Client: The target is a ketosteroid isomerase-like protein from Microbacterium: MDDREKTDAAARAWVEKYVTAWRTNDPADIGALFTPDVEYRFEPWEEPIRGSEAITAEWIKRADDPGTYEFTWDVAGVDGSRAFIEAETRYDDGNHYRNMWVVDLADDGRARRFTEWWMKQRE

The starting nanobody, numbered sequentially, is: EVQLVESGGGLVQAGGSLRLFCAASGFTVSRATMAWLRQAPGKRREWVALILYTGDTEYADSVKDRFTISRDNAKNTVSLQMNSLKPEDTAIYFCARMRRMGGPLWGQGTQVTVSS

Co-folded model of the target and the binder:
């Protein structure tokens, strides 16, 4: 399996774990996604939140409630240990977002850097 | 349509208590993560208290042991009991439904003024 195929597979596995954590909002599931020194941006212009404990705390404050959204995604590309995920998020209140996720994966499959771009779809 | 309407604010002496209420429509509070935030004049809005859809609660250090967030599923409301009030608690208090994208959905706010 070449390096691109390995990164693609790792990214898909990581996104599935992310979707599980997003559904559960369980600190153990959230913490398992990230390296201890991770940098996470919920929006690209924000200062990163550093460290899995700080990310868990912030995630909880922004938690989506189970069953209130639908998420569809695919890996659009990979470069080295970095993956690009194109996605859509549809909330049950009618808001629809287009997503681009950029994730840098560590060798053990956890994210060491993650940035979310989300843009509210007009209509 | 989601709406949040805060009430219960007013003028109170330092050391006193108030209870704020947030009436929600368009969703069920028992299945939502709800919060109270506040904004003092000239300051940024700050997080005060949170109740997760699971029922677990968290509080800012500045209000810990003085404020209690709770919900009434039958009335579809969230409340904030505020005890041992201090002048620095003076602010507009906002009820919010938390979510990942687009930021929280806010109510209009209710004024709390604590006089010495």
């Amino acid at each position: 399996m070449d390096d691109r195929e390995k990164t693609d597979a790792a990214a898909r596995a990581w996104v599935e774990k992310y979707v599980t954590a997003w559904r559960t909002n369980d600190p153990a599931d959230i913490g398992a996604l990230f390296t201890p020194d991770v940098e996470y941006r919920f929006e690209p212009w924000e200062e990163p939140i550093r460290g899995s404990e700080a990310i868990t705390a912030e995630w909880i404050k922004r938690a989506d409630d189970p069953g209130t959204y639908e998420f569809t995604w695919d890996v659009a590309g990979v470069d080295g240990s970095r993956a690009f995920i194109e996605a859509e998020t549809r909330y049950d209140d009618g808001n629809h977002y287009r997503n681009m996720w950029v994730v840098d994966l560590a060798d053990d499959g956890r994210a060491r850097r993650f940035t979310e771009w989300w843009m509210k779809q007009r209509e | 349509e989601v709406q949040l309407v805060e009430s219960g604010g007013g003028l109170v002496q330092a050391g006193g208590s108030l209870r704020l209420f947030c009436a929600a429509s368009g969703f069920t509070v028992s299945r939502a993560t709800m919060a109270w935030l506040r904004q003092a004049p000239g300051k940024r809005r700050e997080w005060v208290a949170l109740i997760l859809y699971t029922g677990d609660t968290e509080y800012a250090d500045s209000v810990k042991d003085r404020f209690t967030i709770s919900r009434d599923n039958a009335k579809n409301t969230v409340s904030l009991q505020m005890n041992s009030l201090k002048p620095e608690d003076t602010a507009i208090y906002f009820c919010a439904r938390m979510r990942r994208m687009g930021g929280p959905l806010w109510g209009q706010g209710t004024q709390v003024t604590v006089s010495s």

Consultant: All structures and binding outcomes here are computed predictions, not assay measurements.

Client: What is L to I at position 50, in CDR2, likely to do to binding?

Consultant: Likely nothing. The leucine only grazes the target's I60 and K61. Isoleucine rests against K61, but this modest change in shape brings no clear gain. The starting sequence remains the template, the best design so far.

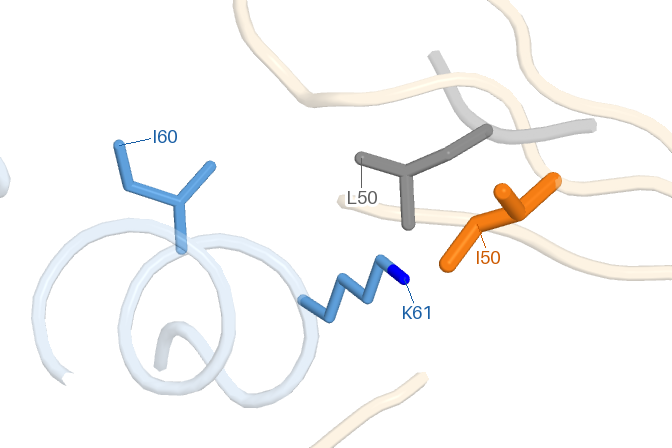
L to I at position 50 beside target I60 and K61, with the old side chain gray, the new one orange and target residues blue. Each close-up shows one of several predicted models, with close polar atoms joined by dashes; the text counts only contacts that most of the models share.

Client: Give me the expected outcome of T to Y at position 33, in CDR1.

Consultant: Binding is likely impaired. Threonine hydrogen-bonds to the target's D65 through both side chain and backbone. Tyrosine loses those bonds and lies against A63, apparently a poor trade of polar contact for bulk.

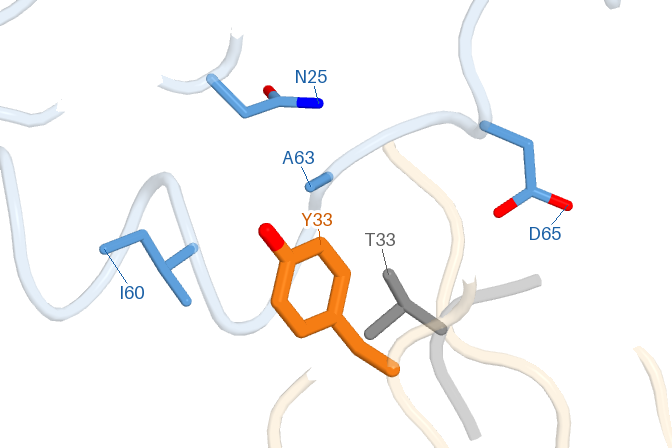
T to Y at position 33, with target N25, I60, A63 and D65.

Client: Would R to K at position 97, in CDR3, bind better or worse than the template?

Consultant: About the same, by prediction. Arginine brushes the target's T68, while lysine keeps the charge but finds no stable partner. The binder's R99 also loses its salt bridge to target D93, at no evident cost.

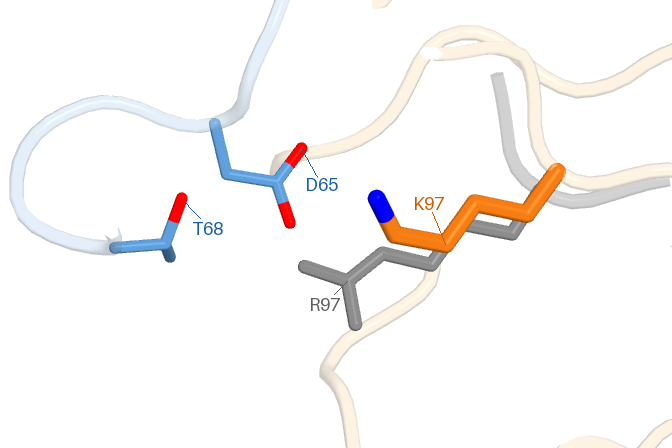
R to K at position 97, with target D65 and T68.

Client: How does M to L at position 101, in CDR3, compare in affinity?

Consultant: It is predicted to match the template closely. Methionine nestles among the target's W22, T89, Y91, Y97 and W118. Leucine keeps all but W22, along with the backbone hydrogen bond to Y91, so another aliphatic side chain seems acceptable in this aromatic pocket.

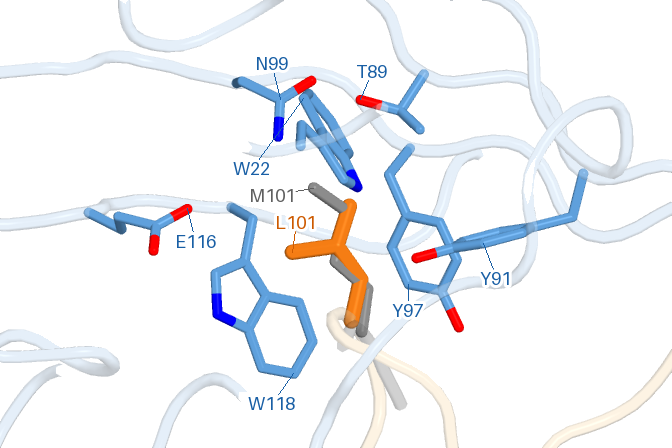
M to L at position 101, with target residues including W22, Y91, Y97 and W118.

Client: How should L to F at position 50 be ranked?

Consultant: Level with the template in predicted binding. Phenylalanine leans on the target's K61, as isoleucine does, while the binder's M101 loses its backbone bond to target Y91. Position 50 appears to tolerate different hydrophobic shapes without rewarding them.

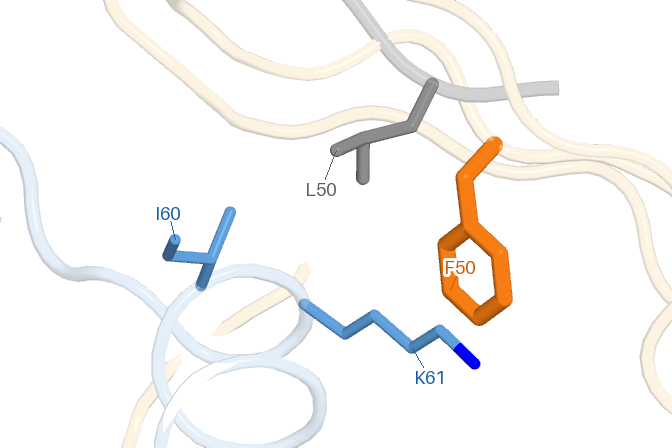
L to F at position 50, with target I60 and K61.

Client: What is T to N at position 33 likely to do?

Consultant: Likely enhance binding. Asparagine gives up threonine's bonds to the target's D65 and hydrogen-bonds to the backbone of I60 and K61 instead. Its amide is well suited to donating to carbonyls at a helix end, which may explain the gain, even though the binder's R100 loses its salt bridge to target E116. This candidate becomes the template.

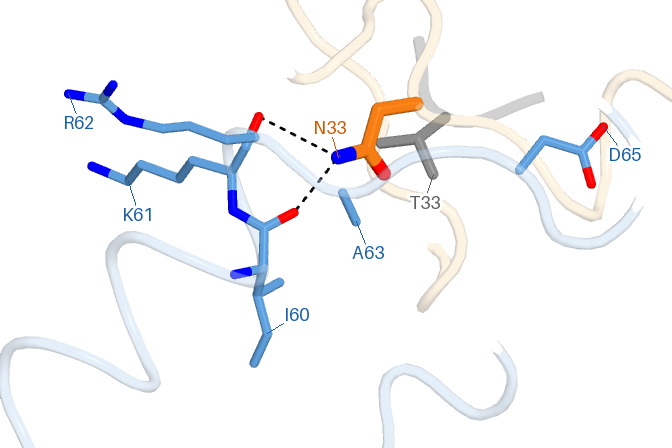
T to N at position 33, with target I60, K61, R62, A63 and D65.

Client: Report the expected outcome of R to N at position 31, in CDR1.

Consultant: Likely weaker binding than the template. Arginine forms a salt bridge with the target's D65, whereas the shorter, neutral asparagine hardly reaches D65 or P66. The binder's R97 pairs with D65 instead, but that seems not to compensate.

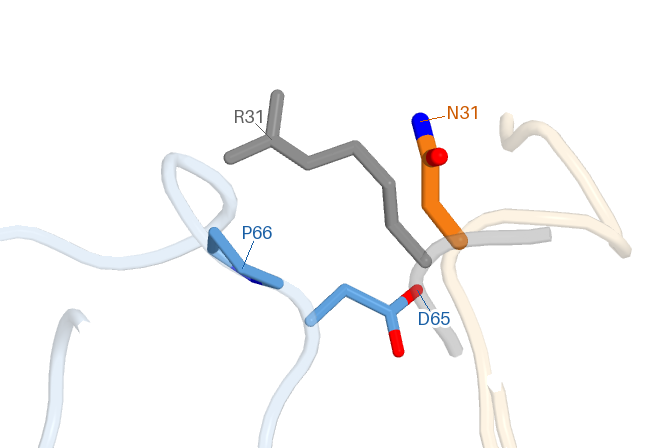
R to N at position 31, with target D65 and P66.

Client: Would Y to H at position 53, in CDR2, bind better or worse?

Consultant: Far worse, according to the predictions. Tyrosine hydrogen-bonds to the backbone of the target's N25 and sits against N25, I60 and A63. Histidine holds no lasting contact, probably because its smaller ring cannot span that surface.

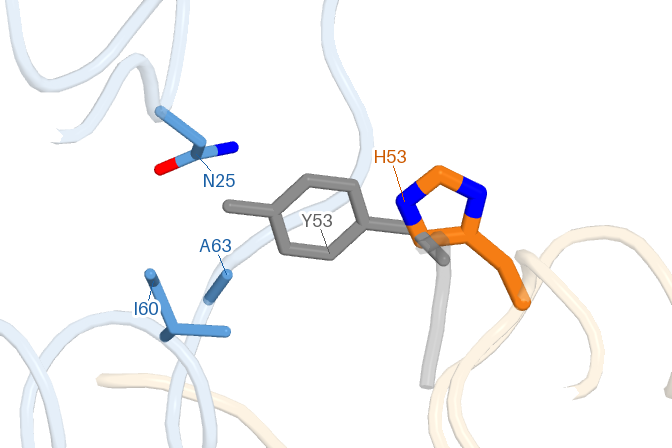
Y to H at position 53, with target N25, I60 and A63.

Client: How does G to P at position 103, in CDR3, compare with the template?

Consultant: It outperforms it by a wide predicted margin. Glycine has no consistent contact, while proline presses against the target's Y97 and W118. Proline pairs well with aromatic faces and may also stiffen the loop. Contacts shift elsewhere too, with the binder's V2 reaching target D93 and its R31 reaching T68. This is the new template.

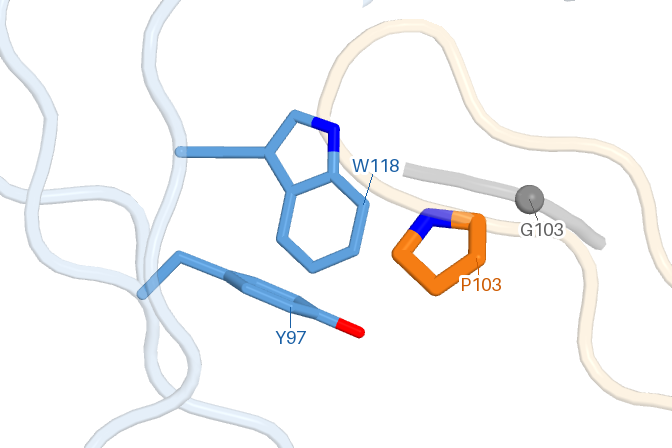
G to P at position 103, with target Y97 and W118 and the old binder laid onto the new pose.

Client: Where does G to R at position 102, in CDR3, rank?

Consultant: Below the template in predicted binding. Glycine just skims the target's Y97 and W118. Arginine gains a backbone hydrogen bond to Y97 and contact with W118, but it brings positive charge close to target R62. Repulsion plausibly outweighs those gains.

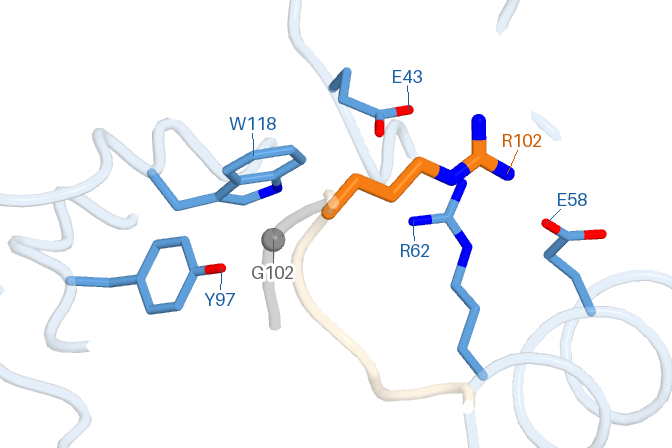
G to R at position 102, with target residues including R62, Y97 and W118.

Client: What is L to Y at position 52, in CDR2, likely to do to binding?

Consultant: Likely nothing. Both side chains rest on the target's I60, and the added ring and hydroxyl find no new partner. The template keeps leucine.

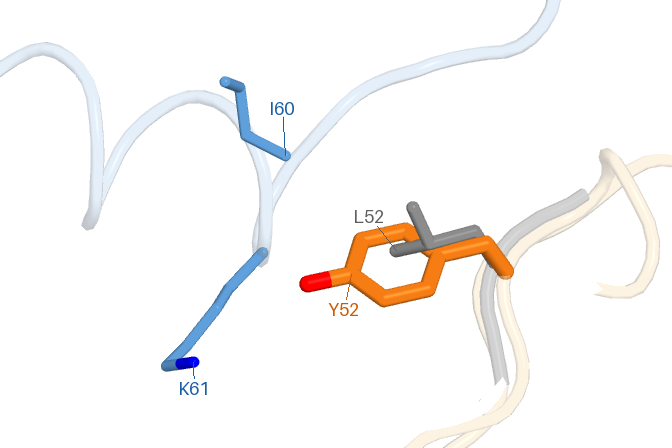
L to Y at position 52, with target I60 and K61.

Client: What is the expected outcome of Y to R at position 53?

Consultant: Binding is likely impaired. In this template, tyrosine hydrogen-bonds to the target's N25 and lies along the loop from A63 to P66. Arginine makes only glancing contact and forms no salt bridge with D64 or D65. A flexible chain seems a poor replacement for the flat ring.

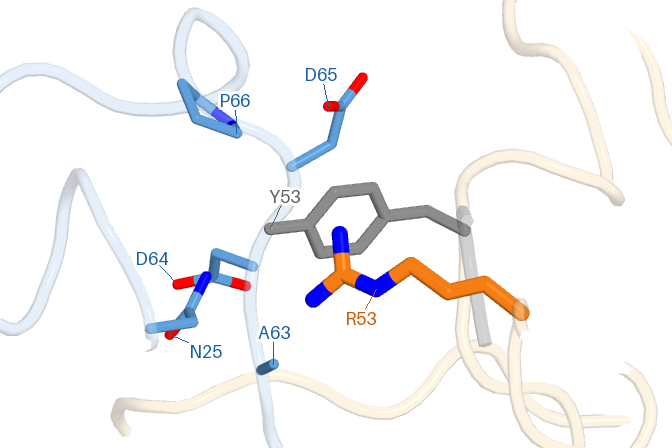
Y to R at position 53, with target N25 and A63 through P66.

Client: Would R to W at position 100, in CDR3, bind better or worse?

Consultant: Worse, by prediction. Arginine reaches among the target's W22, F42 and W59, hydrogen-bonding to Y18 and Y40 and forming a salt bridge with E116. Tryptophan keeps the Y18 bond and adds packing, but loses the Y40 bond and the salt bridge. The contacts alone don't settle the cause, though the rigid ring may fit awkwardly.

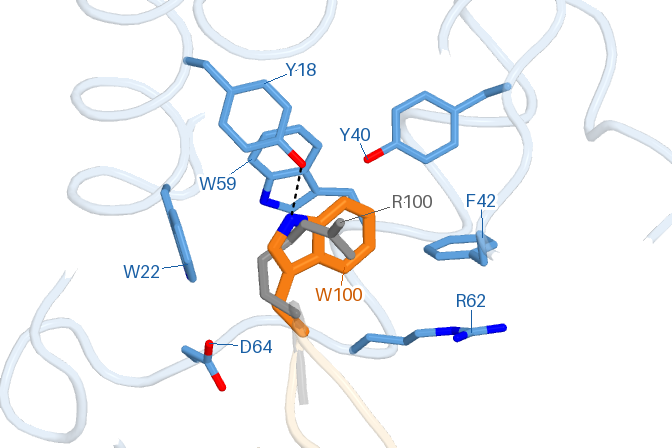
R to W at position 100, with target residues including Y18, W22, Y40, F42 and W59.

Client: How does M to F at position 101 compare in affinity?

Consultant: It is predicted to fall far short of the template. Phenylalanine retains the target's W22, T89 and Y91, but exchanges N99, W101 and E116 for Y97 and W118. The binder's R31 also lets go of target P66 and T68. The ring may sit differently enough to disturb the wider interface.

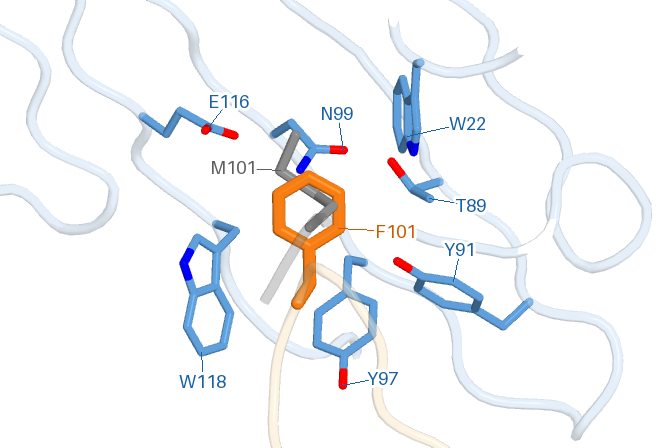
M to F at position 101, with target residues including W22, Y91, Y97 and W118.

Client: How should Y to F at position 53 be ranked?

Consultant: Below the template in expected binding. Without the hydroxyl, the hydrogen bond to the target's N25 disappears, and the ring leaves D64, D65 and P66 to lie against N25, I60 and A63. Together with histidine and arginine, this suggests that both tyrosine's ring and its hydroxyl matter.

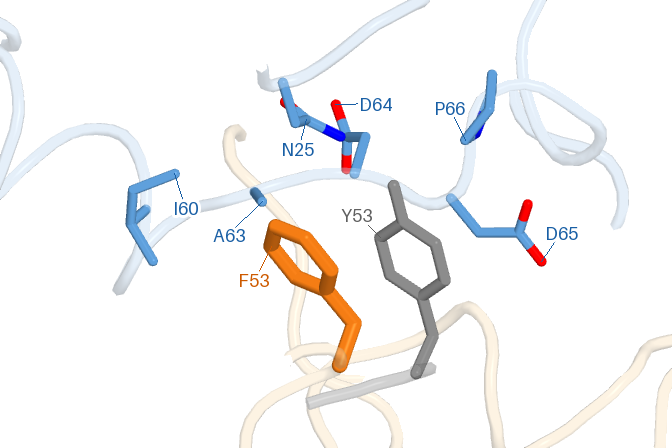
Y to F at position 53, with target N25, I60 and A63 through P66.

Client: What is N to Y at position 33 likely to do?

Consultant: Likely diminish binding sharply. Asparagine bonds to the backbone of the target's I60 and K61, but with tyrosine the complex cannot be placed reliably, so there are no new contacts to interpret. Crowding is a possible cause.

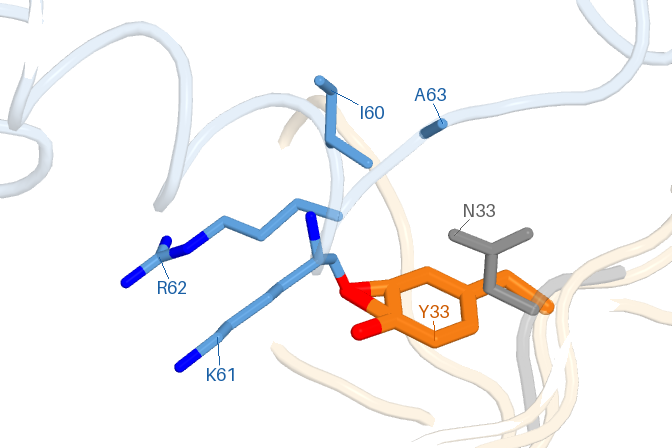
N to Y at position 33, with target I60 through A63.

Client: Report the expected outcome of N to D at position 33.

Consultant: Binding is likely much impaired. Aspartate contacts the target's A63 and bonds to its backbone, abandoning I60 and K61. It has asparagine's size but cannot donate hydrogen bonds to carbonyls, and its charge may sit badly near target D64 and D65.

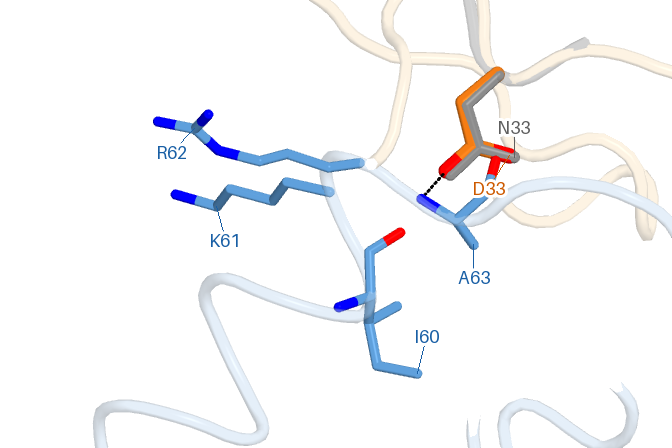
N to D at position 33, with target I60 through A63.

Client: Would R to L at position 100 bind better or worse?

Consultant: Better, the predictions say. Leucine forfeits arginine's bonds to the target's Y18, Y40 and E116, yet fits against Y18, W22, F42 and W59 and keeps the backbone hydrogen bonds to R62, D64 and Y91. Given tryptophan's result, this aromatic pocket seems to prefer a compact nonpolar group to either a charge or a large ring. The substitution joins the template.

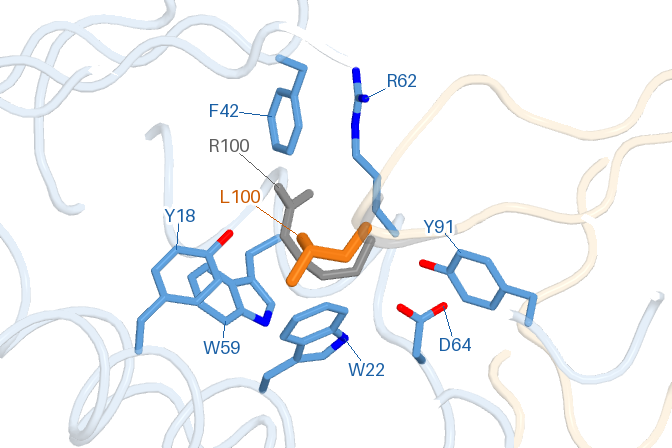
R to L at position 100, with target residues including Y18, W22, F42 and W59.

Client: How does M to Y at position 101 compare with the template?

Consultant: It falls far short in predicted affinity. Tyrosine adds hydrogen bonds to the target's Y18 and Y40 but loses methionine's packing against T89 and Y91. As with phenylalanine, the binder's R31 releases target P66 and T68, again suggesting that a ring here unsettles the pose.

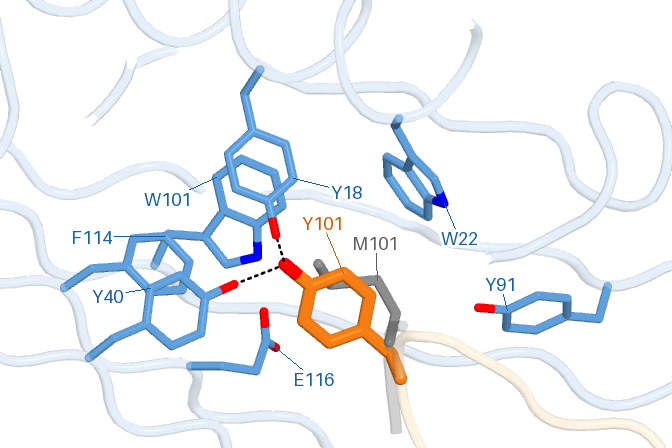
M to Y at position 101, with target residues including Y18, W22, Y40, Y91 and W101.

Client: Which candidate is best overall?

Consultant: The one combining T to N at position 33, G to P at position 103 and R to L at position 100. It is predicted to bind far better than the starting nanobody, with a confidently modelled interface.

Its sequence is: EVQLVESGGGLVQAGGSLRLFCAASGFTVSRANMAWLRQAPGKRREWVALILYTGDTEYADSVKDRFTISRDNAKNTVSLQMNSLKPEDTAIYFCARMRLMGPPLWGQGTQVTVSS

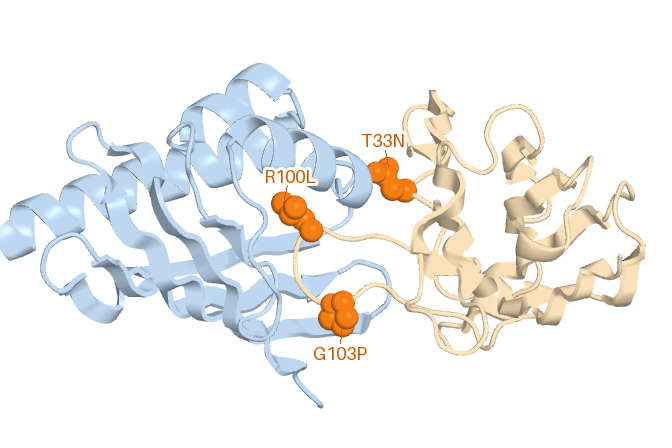
The final complex, with the target pale blue, the binder pale orange and the side chains that differ from the start as orange spheres.

Client: What does this target want from a binder?

Consultant: The predictions favor aliphatic side chains from CDR3 against the target's aromatic residues: leucine at 100, methionine at 101, where leucine is comparable in the starting design, and proline at 103 against target Y97 and W118. Around that core they favor specific polar partners: arginine at 31 for target D65, asparagine at 33 for the I60 and K61 backbone, and tyrosine at 53 for N25 and the nearby loop.

The substitutions tried at binder positions 50, 52 and 97 make little predicted difference. The predictions disfavor aromatic rings at 33, 100 and 101, negative charge at 33, arginine at 102 near target R62, and giving up R31 or Y53.